# An antibody Fv on the helix-and-loop face of a nucleoside-diphosphate kinase

One glutamate stands out at this site: it sits in a loop between helices, carries a negative charge, and meets both chains of the antibody. The target is nucleoside-diphosphate kinase from *Aphidius gifuensis*, an enzyme that moves phosphate between nucleotides. All structures and binding effects below are computed from models, and no experiment has tested them.

Target sequence: MAENGKMTVSENNNKEKTLIMVKPDGVQRGLVGKIIQRYEEKGFKLVAIKMVWPTEELVKKHYAYHSEQPFFPALVKYICSGPVVAMVWEGFNAVKTGRIMLGTHTDFAPGTIRGDFCAHQIEKNITHGSHDLEAAKMEIKLWFSDKEIMNWTSWAEKWIYQ

Starting binder, heavy chain then light chain: VH: QVQLVQSGAEVKKPGASVKLSCKASGYTSKNSHVHWVRQAPGQSLEWLGWINPDNGVTQYSQKFQDRVTITRDTSARTSYMELSSLRSGDTAVYFCARTEFRNSNTLKDYWGKGTLVTVSS VL: DIQMTQSPDSLAVSLGERATINCKSSQSLLSDESNGDLLAWYQQKPGQPPKVLIYWASNRASGVPDRFSASGSGTDFTLTISSLQAADVAVYYCHQRGPRLRTFGQGTKVEIK

A model of the two together, with the target as the first chain:
Amino acid sequence: MAENGKMTVSENNNKEKTLIMVKPDGVQRGLVGKIIQRYEEKGFKLVAIKMVWPTEELVKKHYAYHSEQPFFPALVKYICSGPVVAMVWEGFNAVKTGRIMLGTHTDFAPGTIRGDFCAHQIEKNITHGSHDLEAAKMEIKLWFSDKEIMNWTSWAEKWIYQ
Amino acid sequence: QVQLVQSGAEVKKPGASVKLSCKASGYTSKNSHVHWVRQAPGQSLEWLGWINPDNGVTQYSQKFQDRVTITRDTSARTSYMELSSLRSGDTAVYFCARTEFRNSNTLKDYWGKGTLVTVSS
Amino acid sequence: DIQMTQSPDSLAVSLGERATINCKSSQSLLSDESNGDLLAWYQQKPGQPPKVLIYWASNRASGVPDRFSASGSGTDFTLTISSLQAADVAVYYCHQRGPRLRTFGQGTKVEIK
């Protein structure tokens, strides 16, 4: 319950979580380690990771908002085409910052993950990141059980946050 | 062609609920969502939510998520939208709509004629 | 949270002349999963339900005449009627169809001057 405060409990901490996923093309290209390195270098804490070959059911739930689009069957086929690496990263502003680090579908700025590793004008863009806080909450619950999310304390936290 | 037939006008008191129906006649594509959109007199269109009638998955507008429920009856080819805790600001015409993509890149859009819901004391 | 702001609120154009309507979103409408922005344009005449004109920012829907065209990307979008006809008198809405919240602009009324 917020009382005229500037932040809610859900937004005010270094505990914000986001889903970052390496798509099948990112896995095939051997980019998993490089992507993990980018998020650790930024100071985010890894709290869950697994490699999974997703089912059509899981992918259809993940992308349900696209299910009426003509590209949806191809999208499902693409994400189901091989293993993915799903990850949960925790830190200040993790959702927004996590997406900025990925770059956009059409602005492949050097220094972003997609800008450094994707050729322009490709549909297979190696990664997914949660779009906003509500998407992050839903996506994390879809891909991970509560037991798979690790509640651990990093010694480095004092060096990253005040 | 596909027609969306909506239930008739409703008059309700504040605090009541209303349940509107939208029945599809004719052939519809798989995974075509049924959207619900309302328009108060003289106002812009306002999206309430959608349902995928093939699997029952829904998404609701953040503004309405606590008061709206969208369901379907697959055998009757009918979607329902229920809005609870009505207030005078809910007076509007309520539309259902479907968007279908045919022949890979041709969009067809189908709208019901709308159902007027009047909320008055 | 996504606001869709249209300009102008109303527009009077002579028959056969060009009508231009602008739409601005408060957030980018680019989709990571498609090449097109998730923006549509709708036409609504009095007493009728809306009719889609444009989807994916620039694609004409089935049965929409060639005089309707649209462009734009990211946050800025434009609908153009190249030669206004009497049948085009209507209110026009932009509509974002992104992964969350499906919002409409406030509408632009197009009239014959």

Numbering is sequential along each chain as shown, not an antibody scheme. The glutamate is target Glu68. In the starting design, heavy-chain His33 and His35 hydrogen-bond to the loop around it, heavy-chain Phe101 lies against it, and light-chain Arg102 forms a salt bridge with it. Nearby, target Tyr65, His66, Pro70 and Phe71 offer aromatic and nonpolar surface. Light-chain Asp32 pairs with target Arg99 and Arg114. This starting design is the first incumbent, and each design below edits the incumbent of its moment.

## CDR-H1, CDR-H2 and CDR-L1 at the loop

It seems that heavy-chain N31D/light-chain S31M, when placed in the incumbent, is inconsequential for predicted binding, so the incumbent stays. Asn31, in CDR-H1, rests on target Ser67, whereas Asp31 only grazes Ser67 and Glu68. Ser31, in CDR-L1, brushes His66; Met31 covers Tyr65, His66 and His131, and its backbone hydrogen-bonds to His105. Methionine's added nonpolar contact may simply be offset by the weaker contact at Asp31.

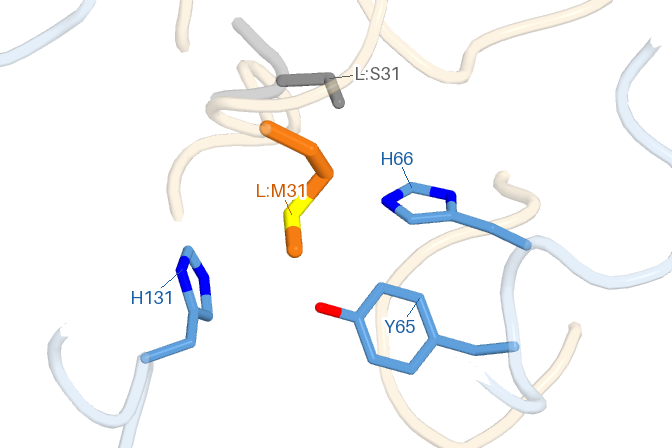
Light-chain S31M beside target Tyr65, His66 and His131, with the old side chain gray, the new one orange and the target residues blue. The close-ups each come from a single predicted structure, whose polar contacts are dashed; a bond that most other predictions lack is treated as absent in the text.

Predicted binding affinity following heavy-chain N31P/light-chain D32Y turns out much lower, and the incumbent stays. Asn31 lies against Ser67, while light-chain Asp32, in CDR-L1, holds salt bridges with target Arg99 and Arg114 and a backbone hydrogen bond to Asn125. The model places neither new residue reliably, so their contacts can't be read. Tyrosine brings no negative charge to the two arginines, which probably hurts, but the two edits can't be separated.

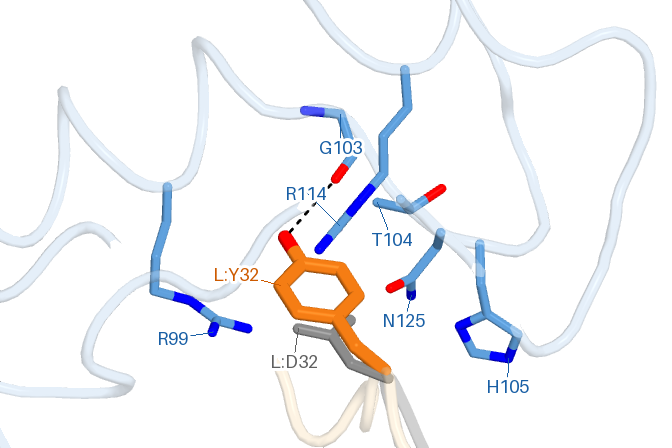
Light-chain D32Y near target Arg99, Gly103, Thr104, His105, Arg114 and Asn125.

Heavy-chain V57W/light-chain S34E is likely, relative to the incumbent, neutral for binding the target, by prediction. Neither edit is kept. Val57, in CDR-H2, has a faint contact with Ala64; Trp57 spreads over Lys60, Lys61 and Ala64. Light-chain Ser34, in CDR-L1, rests on Phe71, and so does Glu34. Glutamate's charge probably gains little beside a nonpolar phenylalanine. The contacts don't show why the broader tryptophan surface brings no benefit.

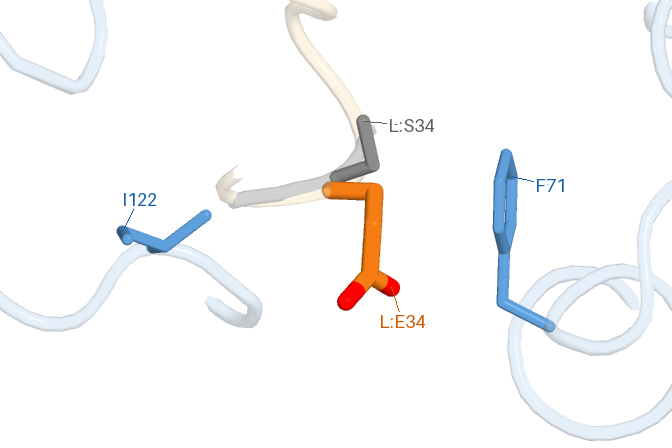
Light-chain S34E beside target Phe71 and Ile122.

## Around Glu68

Bearing the heavy-chain H33K/light-chain L38Y substitutions, the binder is predicted to bind the target more strongly, and both edits carry forward. His33, in CDR-H1, hydrogen-bonds to Ser67 and, through its backbone, to Glu68. Lys33 forms a salt bridge with Glu68 and hydrogen-bonds to the backbone of Tyr65. Light-chain Leu38, in CDR-L1, has only slight contacts; Tyr38 lies against Gln69 and Phe71. The binder resettles, and Asp32 loses its salt bridge with Arg114. Opposite charges at Lys33 and Glu68 plausibly help, though neither edit is tested alone.

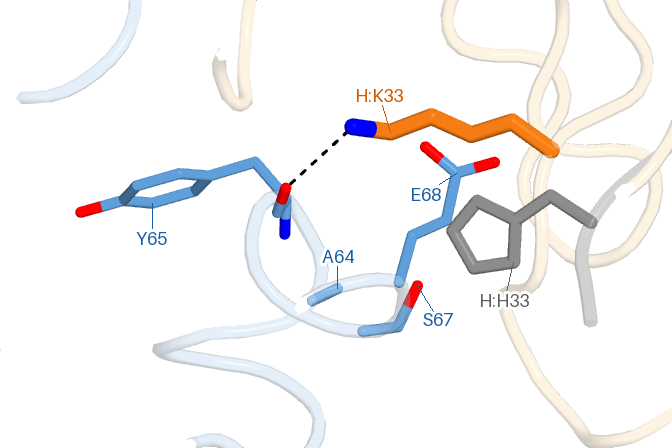
Heavy-chain H33K beside target Ala64, Tyr65, Ser67 and Glu68.

I'd call heavy-chain T99Y/N105I a predicted loser for binding the target, and the incumbent stays. Both residues are in CDR-H3. Thr99 touches Glu68 lightly, and Tyr99 does no more. Asn105 has a weak contact with Pro70 that Ile105 gives up. Meanwhile Lys33 loses its salt bridge with Glu68, keeping hydrogen bonds there and to Ser67 instead. That lost charge pairing may be part of the cost.

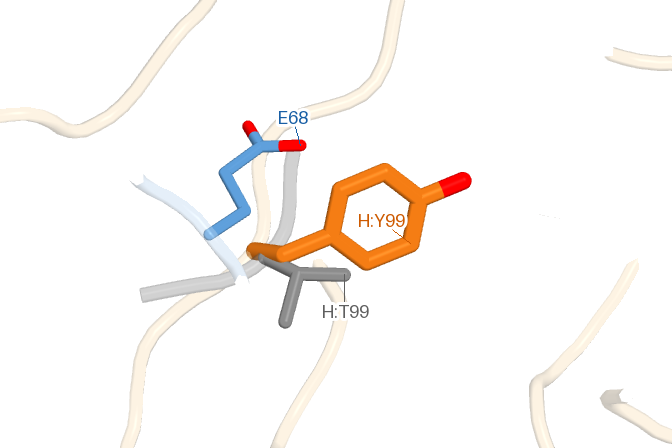
Heavy-chain T99Y beside target Glu68.

The effect of heavy-chain H35K/light-chain R97T on binding, judged against the incumbent, is a predicted reduction. Neither edit is kept. His35, in CDR-H1, hydrogen-bonds to Glu68 and rests on it; Lys35 holds no stable contact, despite its positive charge. Light-chain Arg97, in CDR-L3, hydrogen-bonds to the backbone of Glu68, while its own backbone bonds to Gln69. Thr97 retains only the second bond, probably because its side chain is shorter.

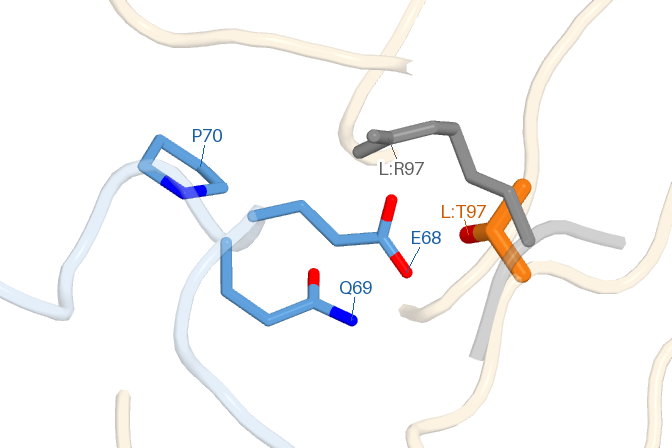
Light-chain R97T beside target Glu68, Gln69 and Pro70.

## Loop tips, CDR-H2 and CDR-L3

It seems that heavy-chain K30I/light-chain L30I, when placed in the incumbent, is unfavorable to predicted binding, and the incumbent stays. Lys30, in CDR-H1, skims Ser67, and Ile30 loses even that. Light-chain Leu30, in CDR-L1, lies against His105 and Thr106, whereas Ile30 keeps only Thr106. Leucine and isoleucine are equally nonpolar, so shape is the likelier issue on the light chain.

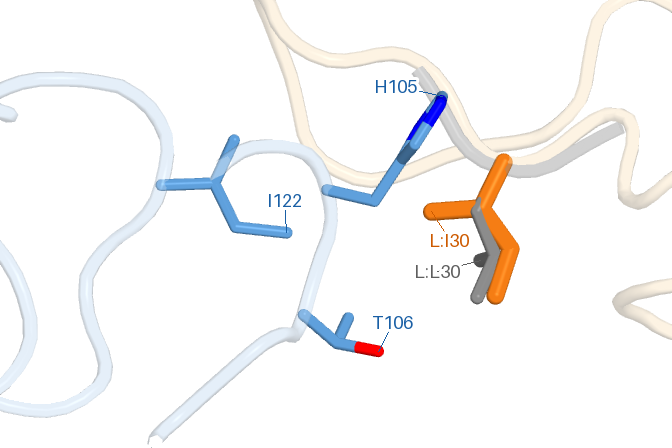
Light-chain L30I beside target His105, Thr106 and Ile122.

Predicted binding affinity following heavy-chain N31H/light-chain P99F turns out unchanged, and the incumbent stays. Asn31 rests on Ala64; His31 moves to Ser67 and Phe72, and the backbone hydrogen bond to Ser67 persists. Light-chain Pro99, in CDR-L3, touches Tyr65 and His66, while Phe99 touches His131. The binder shifts, and Phe101 leaves Glu68 as heavy-chain Trp50 reaches Ala64 and Tyr65. Aromatic contact between His31 and Phe72 may balance what is lost.

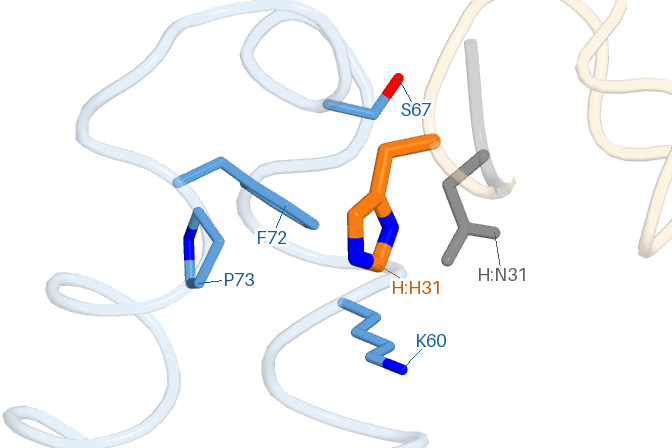
Heavy-chain N31H near target Lys60, Ser67, Phe72 and Pro73, with the old binder laid onto the new pose.

Heavy-chain N52V/light-chain L101R is likely, relative to the incumbent, beneficial for binding the target, as modelled. Both edits carry forward. Asn52, in CDR-H2, barely meets Ala64; Val52 lies against Ala64 and Ser67. Light-chain Leu101, in CDR-L3, has no stable contact, but Arg101 forms a salt bridge with Glu134. The binder moves again, and Lys33 gives up its salt bridge with Glu68. The new charge pair at Glu134 is a plausible reason, though Val52 may contribute too.

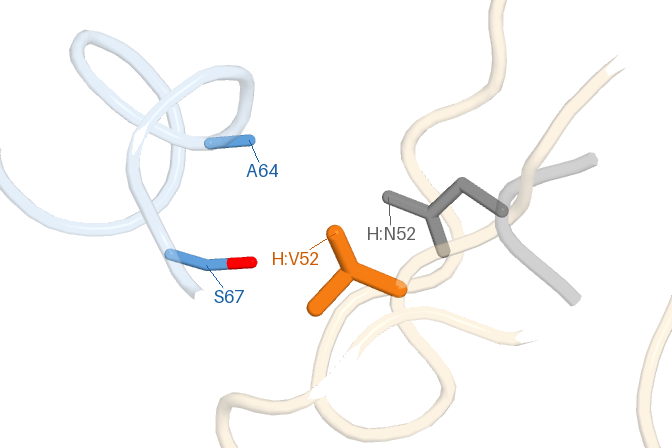
Heavy-chain N52V beside target Ala64 and Ser67.

## CDR-H2 and CDR-L1 beside Ala64 and His66

Bearing the heavy-chain V57E/light-chain S31P substitutions, the binder is predicted to bind the target less strongly, and the incumbent stays. Val57 now lies against Lys61 and Ala64; Glu57 keeps only a slight contact with Lys61. Light-chain Pro31 rests on His66 and preserves the backbone hydrogen bond to His105. Lys33 regains its salt bridge with Glu68, but Val52 leaves Ala64. A charged glutamate probably suits nonpolar Ala64 poorly.

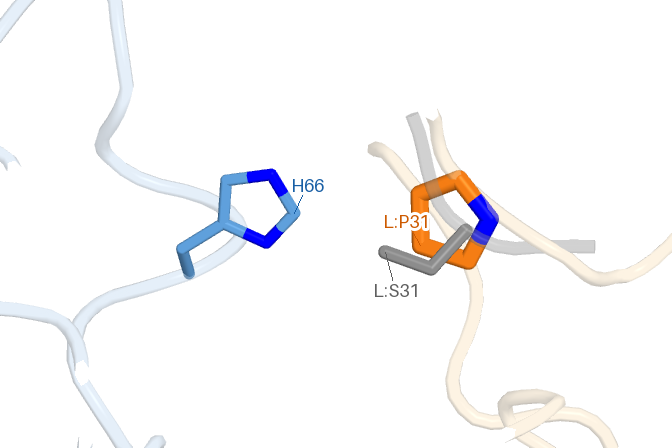
Light-chain S31P beside target His66, with the old binder laid onto the new pose.

I'd call heavy-chain K33L/light-chain Y38F a predicted winner for binding the target, and both edits carry forward. In this incumbent, Lys33 hydrogen-bonds to the backbone of Tyr65 and touches Glu68 without a salt bridge. Leu33 rests on Ser67 and Glu68. Light-chain Tyr38 has weak contacts with His66 and Gln69; Phe38 lies against His66 and Phe71. Phe101 also regains Glu68. Nonpolar, aromatic Phe38 plausibly suits its neighbors, but the edits aren't separated.

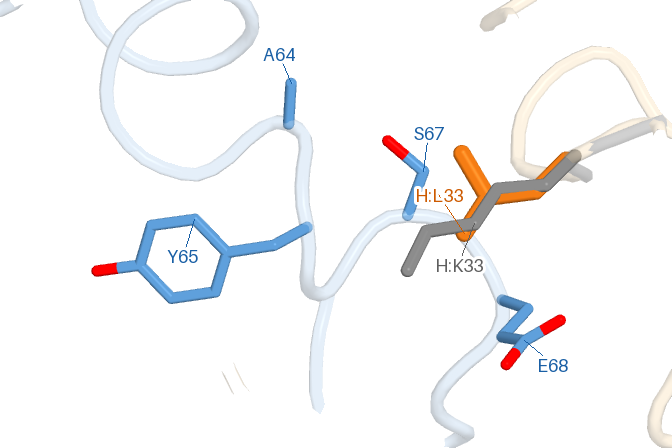
Heavy-chain K33L beside target Ala64, Tyr65, Ser67 and Glu68.

## The CDR-H1 tip

The effect of heavy-chain N31D/L33Q on binding, judged against the incumbent, is predicted to be neutral, and the incumbent stays. Asn31 rests on Phe72; Asp31 does too, adding a salt bridge with Lys60 and a backbone hydrogen bond to Ser67. Gln33 replaces Leu33's contact with Ser67 by a hydrogen bond, makes another to the backbone of Ala64, and still touches Glu68. These polar gains perhaps only repay the lost nonpolar contact.

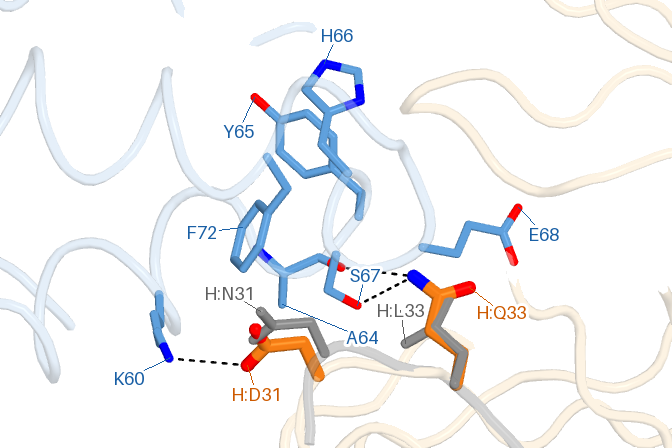
Heavy-chain N31D/L33Q near target Lys60, Ala64, Tyr65, His66, Ser67, Glu68 and Phe72.

It seems that heavy-chain N31H/L33S, when placed in the incumbent, is unfavorable to predicted binding, and neither edit is kept. His31 trades Phe72 for Pro73. Ser33 hydrogen-bonds to Glu68 but no longer rests on Ser67 as Leu33 does. Heavy-chain Asp54 gains a salt bridge with Lys60, which evidently doesn't compensate. Small, polar serine probably gives up too much of leucine's nonpolar bulk.

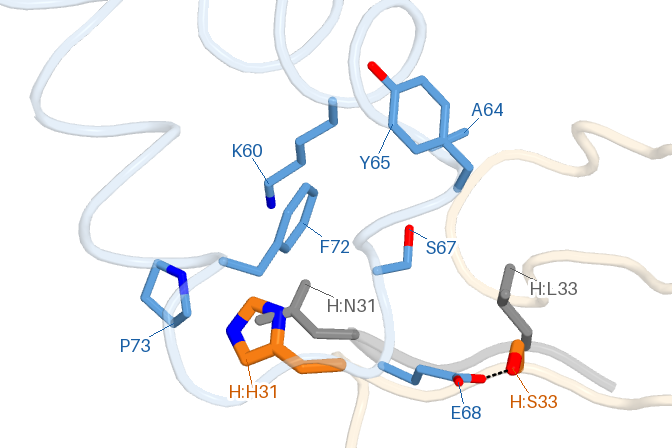
Heavy-chain N31H/L33S near target Lys60, Ala64, Tyr65, Ser67, Glu68, Phe72 and Pro73.

Predicted binding affinity following heavy-chain N31P/light-chain L30P turns out much lower, and the incumbent stays. Pro31 still rests on Phe72, and light-chain Pro30 loses only a faint contact with Thr106. The larger changes are next door: light-chain Asp32 loses its salt bridge with Arg99, and Glu33 its hydrogen bond to His66. Proline's rigidity may disturb these loops, though which proline matters is unclear.

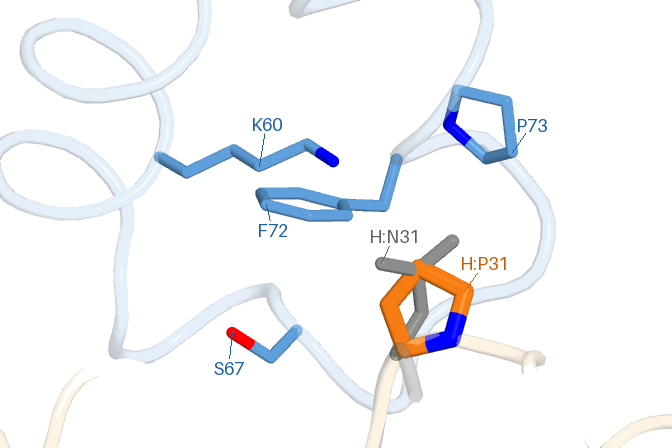
Heavy-chain N31P near target Lys60, Ser67, Phe72 and Pro73.

## CDR-L3 and the acidic residues

Light-chain R101G/R102T is likely, relative to the incumbent, detrimental to binding the target, by prediction. The incumbent stays. Arg101 forms a salt bridge with Glu134; Arg102 forms one with Glu68 and hydrogen-bonds to the backbone of Tyr65. Gly101 and Thr102 hold no stable contact. Removing two positive charges that face acidic residues is the likely cause.

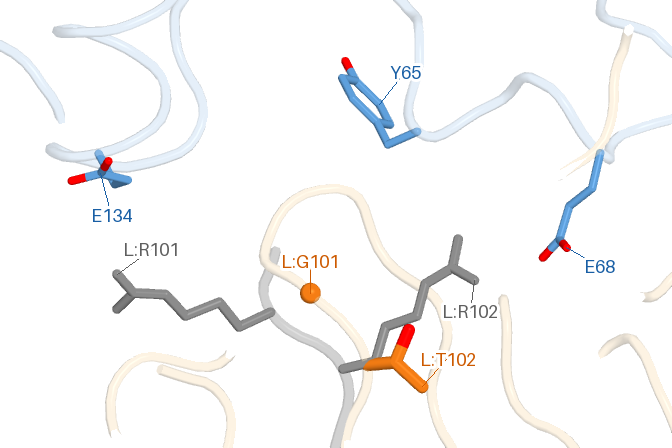
Light-chain R101G/R102T near target Tyr65, Glu68 and Glu134.

## Heavy-chain position 33 and its neighbors

Bearing the heavy-chain L33Y/V57T substitutions, the binder is predicted to bind the target much less strongly, and the incumbent stays. Tyr33 touches Ala64, Tyr65, Ser67 and Glu68 and hydrogen-bonds to the backbones of the first three. Thr57 keeps Ala64 but leaves Lys61, and Val52 loses Ala64. The richer contacts at Tyr33 don't explain so large a drop; tyrosine's bulk may crowd its neighbors.

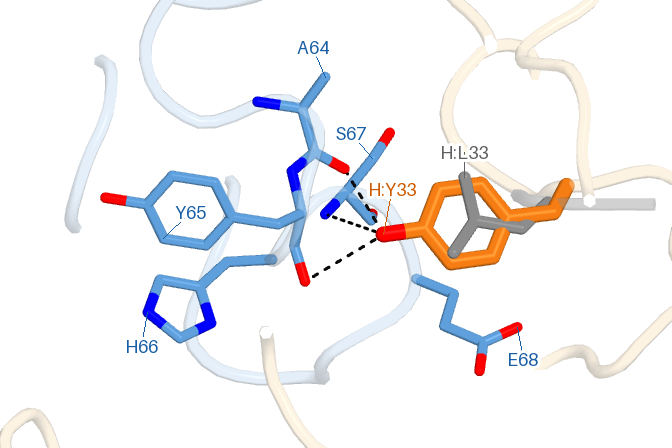
Heavy-chain L33Y near target Ala64, Tyr65, His66, Ser67 and Glu68.

I'd call heavy-chain S32P/L33V a predicted loser for binding the target, and the incumbent stays. Ser32 grazes Ser67 and Glu68, and Pro32 touches neither stably. Val33 has only a slight hold on the same two residues, where Leu33 rests firmly. Asn31 also leaves Phe72, and Val52 leaves Ala64. Valine is nonpolar but smaller than leucine, which probably weakens the contact.

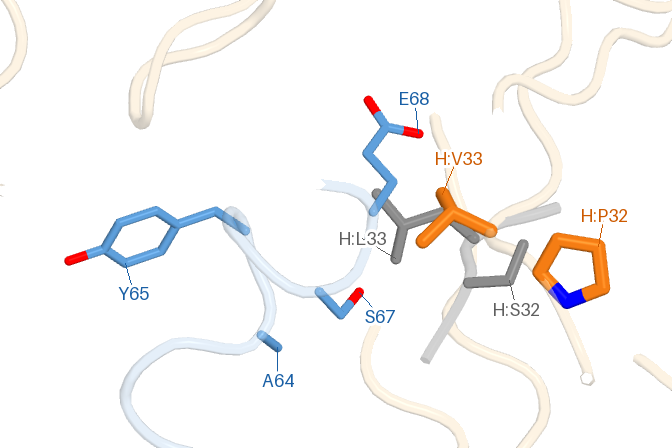
Heavy-chain S32P/L33V near target Ala64, Tyr65, Ser67 and Glu68.

## What this target wants from a binder

The overall best is the incumbent that carries heavy-chain H33L/N52V and light-chain L38F/L101R relative to the start. Its predicted binding is far stronger than the starting design's.

Final binder, heavy chain then light chain: VH: QVQLVQSGAEVKKPGASVKLSCKASGYTSKNSLVHWVRQAPGQSLEWLGWIVPDNGVTQYSQKFQDRVTITRDTSARTSYMELSSLRSGDTAVYFCARTEFRNSNTLKDYWGKGTLVTVSS VL: DIQMTQSPDSLAVSLGERATINCKSSQSLLSDESNGDFLAWYQQKPGQPPKVLIYWASNRASGVPDRFSASGSGTDFTLTISSLQAADVAVYYCHQRGPRRRTFGQGTKVEIK

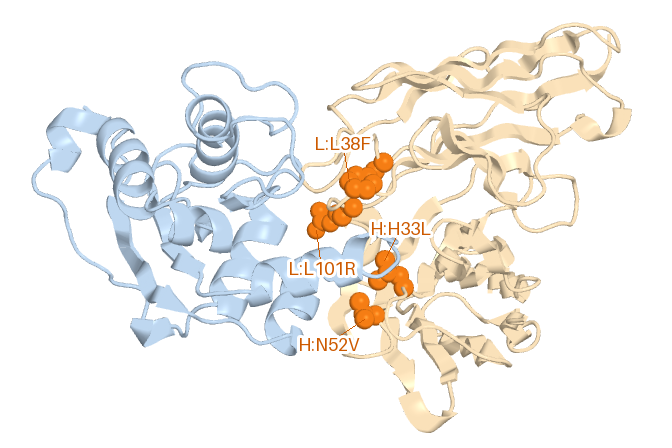
The whole final complex, target pale blue and binder pale orange, with the side chains that differ from the start as orange spheres.

The predictions favor a nonpolar, medium-sized side chain at heavy-chain position 33, against Ser67 and Glu68. Leucine serves best there; glutamine holds level alongside N31D, while serine, valine and tyrosine all come with losses. Nonpolar residues also suit heavy-chain positions 52 and 57, beside Ala64, and an aromatic one suits light-chain position 38, near His66 and Phe71.

Charge matters at the edges. The predictions favor keeping light-chain Asp32 for Arg99, and light-chain arginines at 97, 101 and 102 for Glu68 and Glu134. Heavy-chain His35 looks worth keeping for Glu68, since lysine loses that contact.

Proline is best avoided at heavy-chain position 31, where both designs carrying it fall far, although each has a second edit. Asp31 is tolerated twice, and His31 gives mixed results. Light-chain Leu30 also looks better left alone. Because every design here pairs two edits, these preferences are inferences, and single edits would test them best.